# Variants of a minibinder against a pyrophosphokinase

The starting design is a helical minibinder of 76 residues, modelled with its second and third helices against a mostly helical patch of 2-amino-4-hydroxy-6-hydroxymethyldihydropteridine pyrophosphokinase. All structures and shifts in binding come from a computational model judging predicted interfaces, and none is measured.

Target sequence: MRIGYLGLGSNVGDRAANLRSAIRLIDRHGVSVEAVSGGYETEPVGEIADQPDFLNAVARIRTALEPVGLLDVCKAVEAEQGRLFGGPRHGPRTLDVDLLLLGDLELSTERLTLPHREVTTRRFVLVPLLELDPALRLPDGTRLRECLDRLGGGQRVEPAGPVV

Starting design: MELLEEMIDYFLEVVEGNPSASEVLRNMRRRLRREAGSMSREEIREEMEDIFFFFLVVSPDHEDEAKELYERVLAQ

Folding the sequences together gives this model.
């Protein structure tokens, strides 16, 4: 059994309900959700200027699944969430589920990089992660608090209340 | 339940060479077997959908055959 962290995000519809549904679906795939951070309002990043703000959170999970199996669960939850809310195949995503960390594992394959490439560089990832575990380190010993401090006051990340 | 079990058995046979996918499907089957006696019809349908969508993620080449089986399960 390993402790892991999943990044959750939604910018379409009832964003908090989408995140709560994701947590329920993760559990139904046999991945135990131990804790969920508060929600955070964050600015969209990318080419589409008129997107609504994201609601982001992090879930701490416990699982015996290997990294590829856990990644497949994340993808299935994203796909099923789209079906539950009736979105078009190529329309806006209702939910992102990202595998951020899984125990002390380090790996880089075509399908999966652990720790996630953005775990040290995005405030919308670090803030909720450090809410759940303020002393969290990467497998190489890097302290995530120090990563957050080095980023400074970049992208807007504002508390938005509890998700669960 | 008999046809649902047959669908899951088929999915497990298809993913036999994928230990990670096999583990997830066995966990879902185990949860369903443990809890089915206390589940409503709608809850069972939701579990079937979860299993079906997971299978499509890990074995997209079998989409047509999986859909055919799933539709038969729903028609029960």

On binder helix 2, Glu23 and Val24 rest on target Leu65, Met28 meets target His29, and Arg31 pairs with target Asp27. On helix 3, Phe54, Val57 and Val58 cover the surface around target Asp72 and Ala76, while acidic side chains face target Arg28 and Glu80. Each trial alters the template, meaning the best design so far.

## Trial 1: E49R

E49R ranks worse than the starting design. Binder Glu49, on helix 3, lies near the like charge of target Glu80, so arginine could in principle turn repulsion into attraction. The variant cannot be placed reliably, however, and contacts do not explain the result.

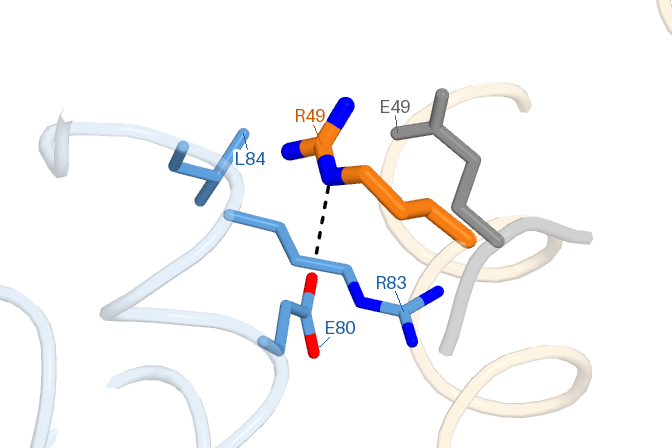
E49R, with the old side chain in gray, the new one in orange, and target Glu80, Arg83 and Leu84 in blue. Only one of the repeated predictions is pictured each time, with dashes for its possible hydrogen bonds; the discussion ignores those that don't recur across predictions.

## Trial 2: S20W

With S20W, predicted affinity falls sharply. Binder Ser20, on helix 2, only grazes target Glu66, Val68 and Gly69. A bulky indole may not fit where serine does, though the variant gives no dependable structure to check this against.

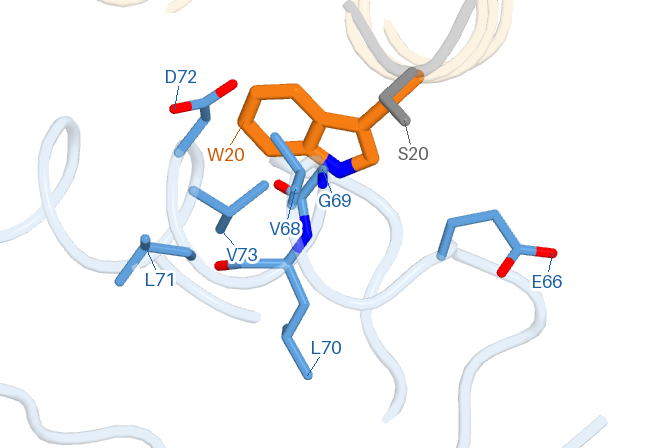
S20W laid onto the template's pose, near target Glu66, Val68, Gly69 and Asp72.

## Trial 3: R31Y, F53V and F54L

Together, R31Y, F53V and F54L rank far worse. The binder gives up the charge that pairs with target Asp27, the ring lying on target Glu80 and Arg83, and the ring set among target His29, Asp72, Val73 and Ala76. The new arrangement is uncertain, and no single change can be blamed.

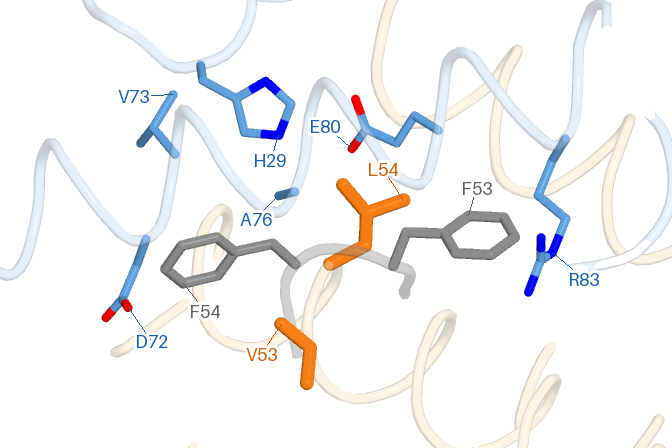
F54L and F53V with target His29, Asp72, Val73, Ala76, Glu80 and Arg83.

## Trial 4: S20N, N27R and E47L

The predicted effect of S20N, N27R and E47L is strongly negative. Binder Ser20 and Asn27 touch the target only lightly, whereas Glu47 forms a salt bridge with target Arg28 that leucine cannot make. That loss may contribute, but the changes are not separated and the variant's placement is unresolved.

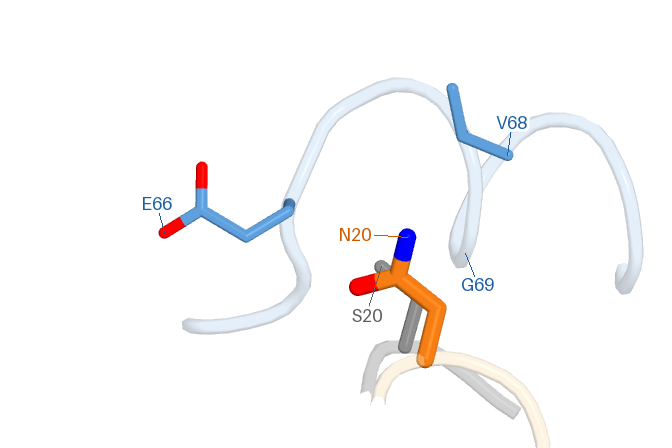
S20N beside target Glu66, Val68 and Gly69.

## Trial 5: E23L, E49W and D50K

A variant carrying E23L, E49W and D50K is predicted to bind much more weakly. In the template, Glu23 rests on target Leu65, Glu49 and Asp50 sit near target Glu80, and Asp50 pairs with target Arg28. Lysine could repel that arginine, although without a trustworthy pose the two hydrophobic replacements are also suspect.

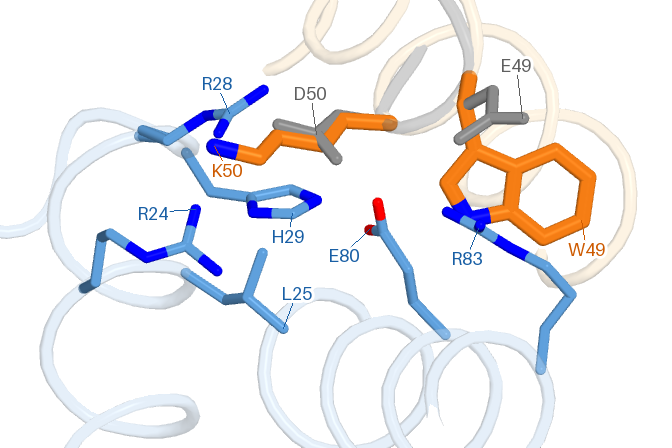
E49W and D50K overlaid on the template's pose, with target Leu25, Arg28, Glu80 and Arg83.

## Trial 6: R31K

R31K lowers predicted affinity. Binder Arg31 bridges to target Asp27 and lies against target Arg28. Lysine keeps the charge, yet the model finds no convincing placement, suggesting that the reach or flat guanidinium group of arginine matters in this template.

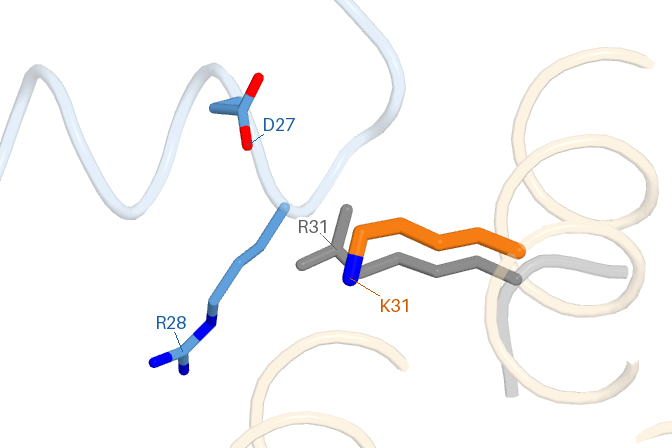
R31K next to target Asp27 and Arg28.

## Trial 7: F53Y, V57D and V58Y

The combination of F53Y, V57D and V58Y ranks far worse. Along helix 3, Phe53 contacts target Glu80 and Arg83, Val57 covers target Lys75 and Ala76, and Val58 meets target Asp72. Burying a carboxylate or fitting larger rings here may be costly, but where the new side chains settle is unclear.

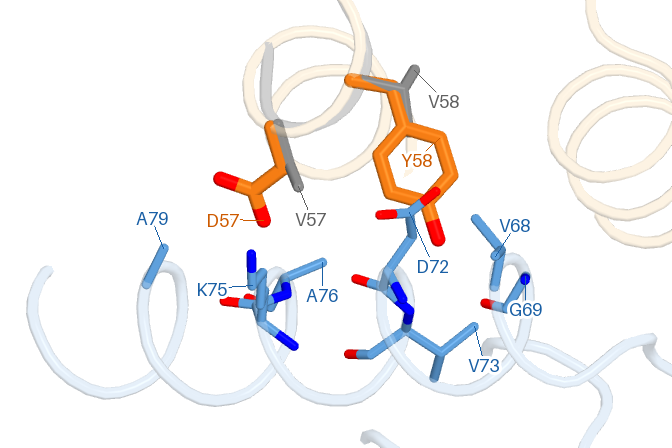
V57D and V58Y laid onto the template's pose, facing target Asp72, Lys75 and Ala76.

## Trial 8: R31N, E43A and E49D

Predicted affinity drops steeply with R31N, E43A and E49D. Asparagine cannot keep the salt bridge to target Asp27, aspartate retains the negative charge near target Glu80, and binder Glu43 has no stable contact to lose. Position 31 is a plausible contributor, though the modelled complex is too uncertain to confirm it.

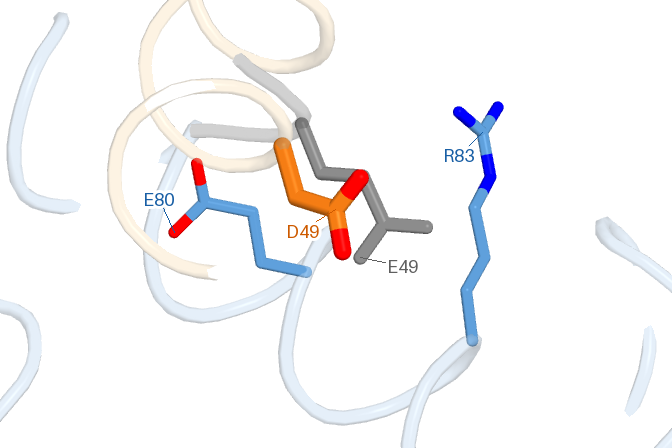
E49D with target Glu80 and Arg83.

## Trial 9: V57G

V57G alone is predicted to bind far more weakly. It deletes the binder side chain resting on target Lys75 and Ala76, and no well-defined complex emerges. Both the lost packing and glycine's tendency to loosen a helix could account for this.

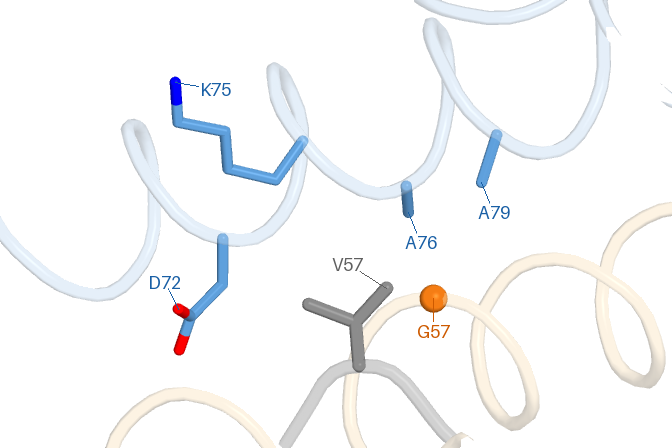
V57G opposite target Asp72, Lys75, Ala76 and Ala79.

## Trial 10: E23F

E23F leaves predicted affinity about the same. Phenylalanine leans on target Leu65 as glutamate does, and binder Glu49 picks up packing against target Glu80. The extra hydrophobic surface seems to add little, and the starting design remains the template.

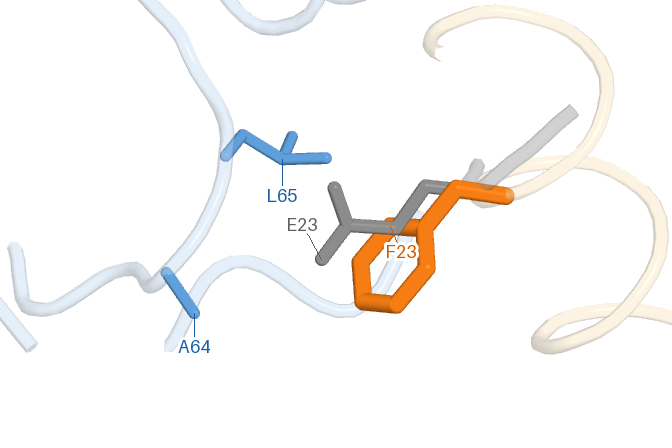
E23F beside target Ala64 and Leu65.

## Trial 11: D50H

D50H ranks far better and becomes the template. Binder Asp50 pairs with target Arg28 but also presses against the like charge of target Glu80. Histidine hydrogen-bonds to that glutamate and fits against it and target Leu25 and Arg28.

Elsewhere, binder Arg31 gains a hydrogen bond to the backbone of target Asp27 while nearing the positive charge of target Arg28, and binder Glu46 loses its bridge to Arg28. Relief of repulsion and broader packing probably outweigh the lost salt bridges.

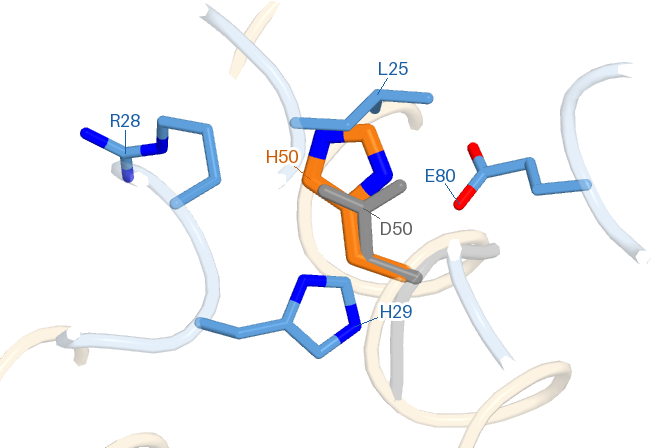
D50H among target Leu25, Arg28, His29 and Glu80.

## Trial 12: E47W, E49Y and F53E

For E47W, E49Y and F53E, the predicted effect is negative. Binder Trp47 lies on target Arg28 in place of a salt bridge. Binder Tyr49 touches target Glu80, Arg83 and Leu84 but drops the bridge that Glu49 makes to Arg83 in this template. Binder Glu53 pairs with target Arg83 and Arg89 while losing contact with target Ala79.

Target Arg28 also gains a salt bridge from binder Glu46 and a hydrogen bond from binder His50. These mixed contacts do not readily explain the decline.

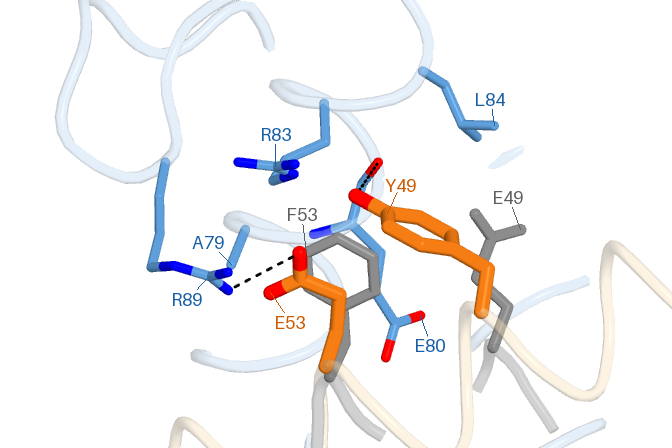
F53E and E49Y with target Ala79, Glu80, Arg83, Leu84 and Arg89.

## Trial 13: E35Q

E35Q ranks far worse. Binder Glu35, on helix 2, just brushes target Arg28, and glutamine makes no lasting contact. Binder Arg31 also loses its hydrogen bond to the backbone of target Asp27. Longer-range attraction to Arg28 may matter, since the penalty is large for such modest differences.

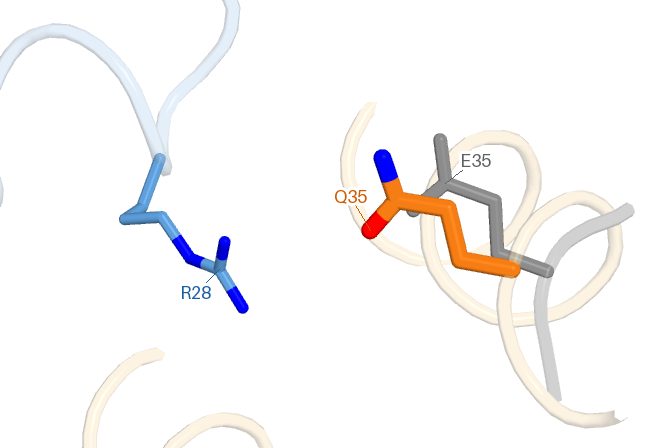
E35Q near target Arg28.

## Trial 14: E49R

On the template containing His50, E49R is predicted to bind more tightly, and it is carried forward. The binder gives up a salt bridge to target Arg83 but replaces repulsion from target Glu80 with a salt bridge. The same change ranks worse in trial 1, where the only difference is Asp50, so its value appears to depend on that neighbour.

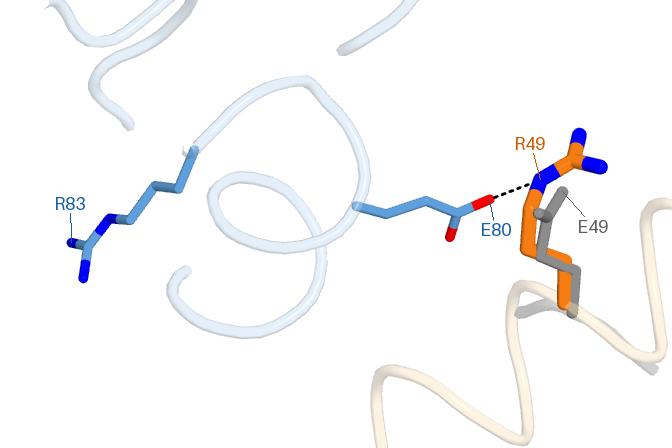
E49R facing target Glu80 and Arg83.

## Trial 15: F54I

F54I brings a large fall in predicted affinity. Binder Phe54 spans target His29, Asp72, Val73 and Ala76, while the isoleucine variant cannot be positioned with confidence. A shorter, branched side chain probably fails to fill the space the ring occupies.

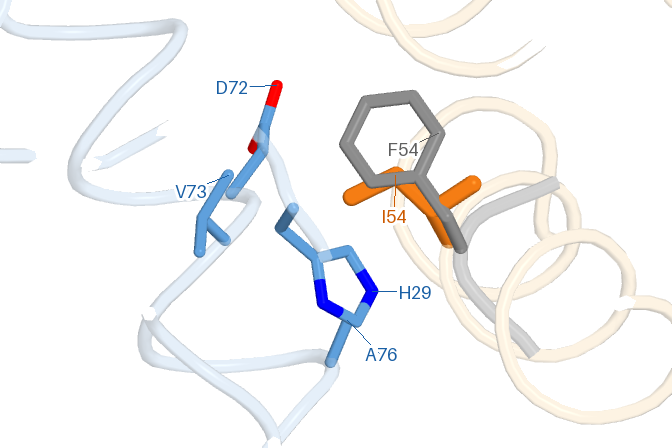
F54I amid target His29, Asp72, Val73 and Ala76.

## Trial 16: R31M

R31M is predicted to bind more weakly. The salt bridge and backbone hydrogen bond to target Asp27 disappear, and methionine settles on target His29, which binder Asn27 and Glu47 now contact too. Meanwhile, binder Glu35 loses a salt bridge to target Arg28, binder His50 stops packing on Arg28, and binder Phe54 leaves His29. This wider rearrangement may be part of the cost.

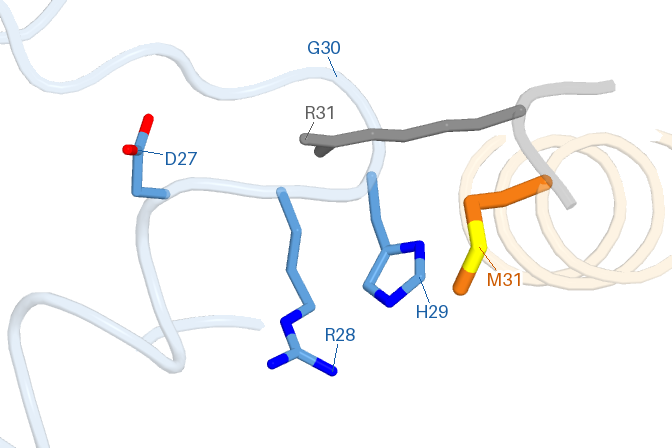
R31M with target Asp27, Arg28, His29 and Gly30.

## Trial 17: F53M

F53M ranks about level with the template, which stays as it is. Methionine keeps the binder's packing on target Ala79 and Glu80 and also reaches target Arg83. An aromatic ring appears to be dispensable here.

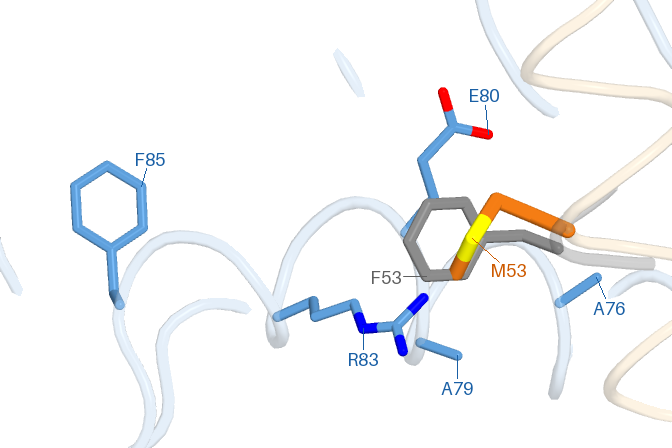
F53M against target Ala79, Glu80 and Arg83.

## Trial 18: E23Q, R31M and F53V

With E23Q, R31M and F53V, predicted affinity rises, and all three changes are kept. Binder Gln23 stays on target Leu65, and Val53 retains target Glu80 but not Ala79. Binder Met31 gives up the polar bonds to target Asp27 and rests on target Arg28, rather than on His29 as in trial 16. Because R31M alone ranks worse, its companions may alter how it sits, but the contacts offer no clear reason for the gain.

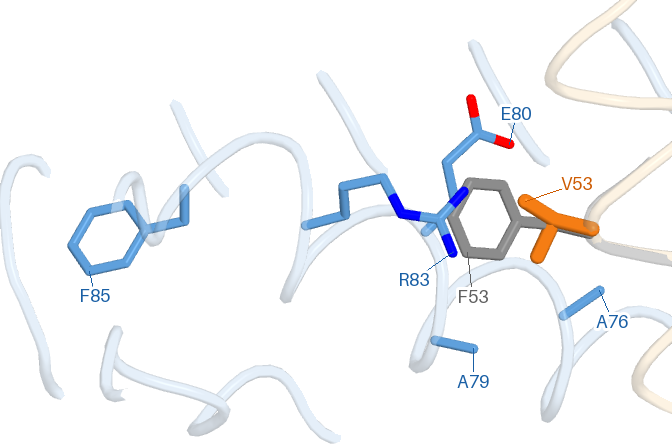
F53V with target Ala76, Ala79, Glu80 and Arg83.

## The final design

The variant from trial 18 is the best overall. It carries E23Q, R31M, E49R, D50H and F53V, ranks far better than the start, and has a confidently predicted interface.

Final sequence: MELLEEMIDYFLEVVEGNPSASQVLRNMRRMLRREAGSMSREEIREEMRHIFVFFLVVSPDHEDEAKELYERVLAQ

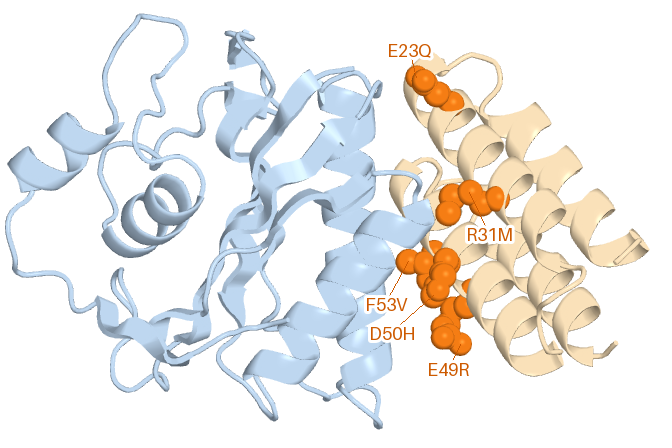
The whole final complex, with the target in pale blue, the binder in pale orange, and side chains that differ from the start as orange spheres.

## What this target wants from a binder

The predictions favor hydrophobic packing from helix 3 around target Ala76, with an aromatic ring at binder position 54 and valine at 57. Shrinking either is heavily penalized. Binder Val24, Met28 and Val58 extend this surface, though none is tested alone.

Target Arg28 and Glu80 call for partners that suit both charges. Histidine at binder position 50 touches both and gives the largest predicted gain, and once it is present, arginine is preferred at 49. Binder Glu35 and Glu47 pair with Arg28, with the more direct evidence supporting an acid at 35.

Binder positions 23 and 53 are more permissive, while methionine at 31 is favored only alongside changes at those sites. The predictions argue against tryptophan at 20, aspartate at 50, neutralizing Glu35, replacing Arg31 on its own, and trimming the side chains at 54 and 57.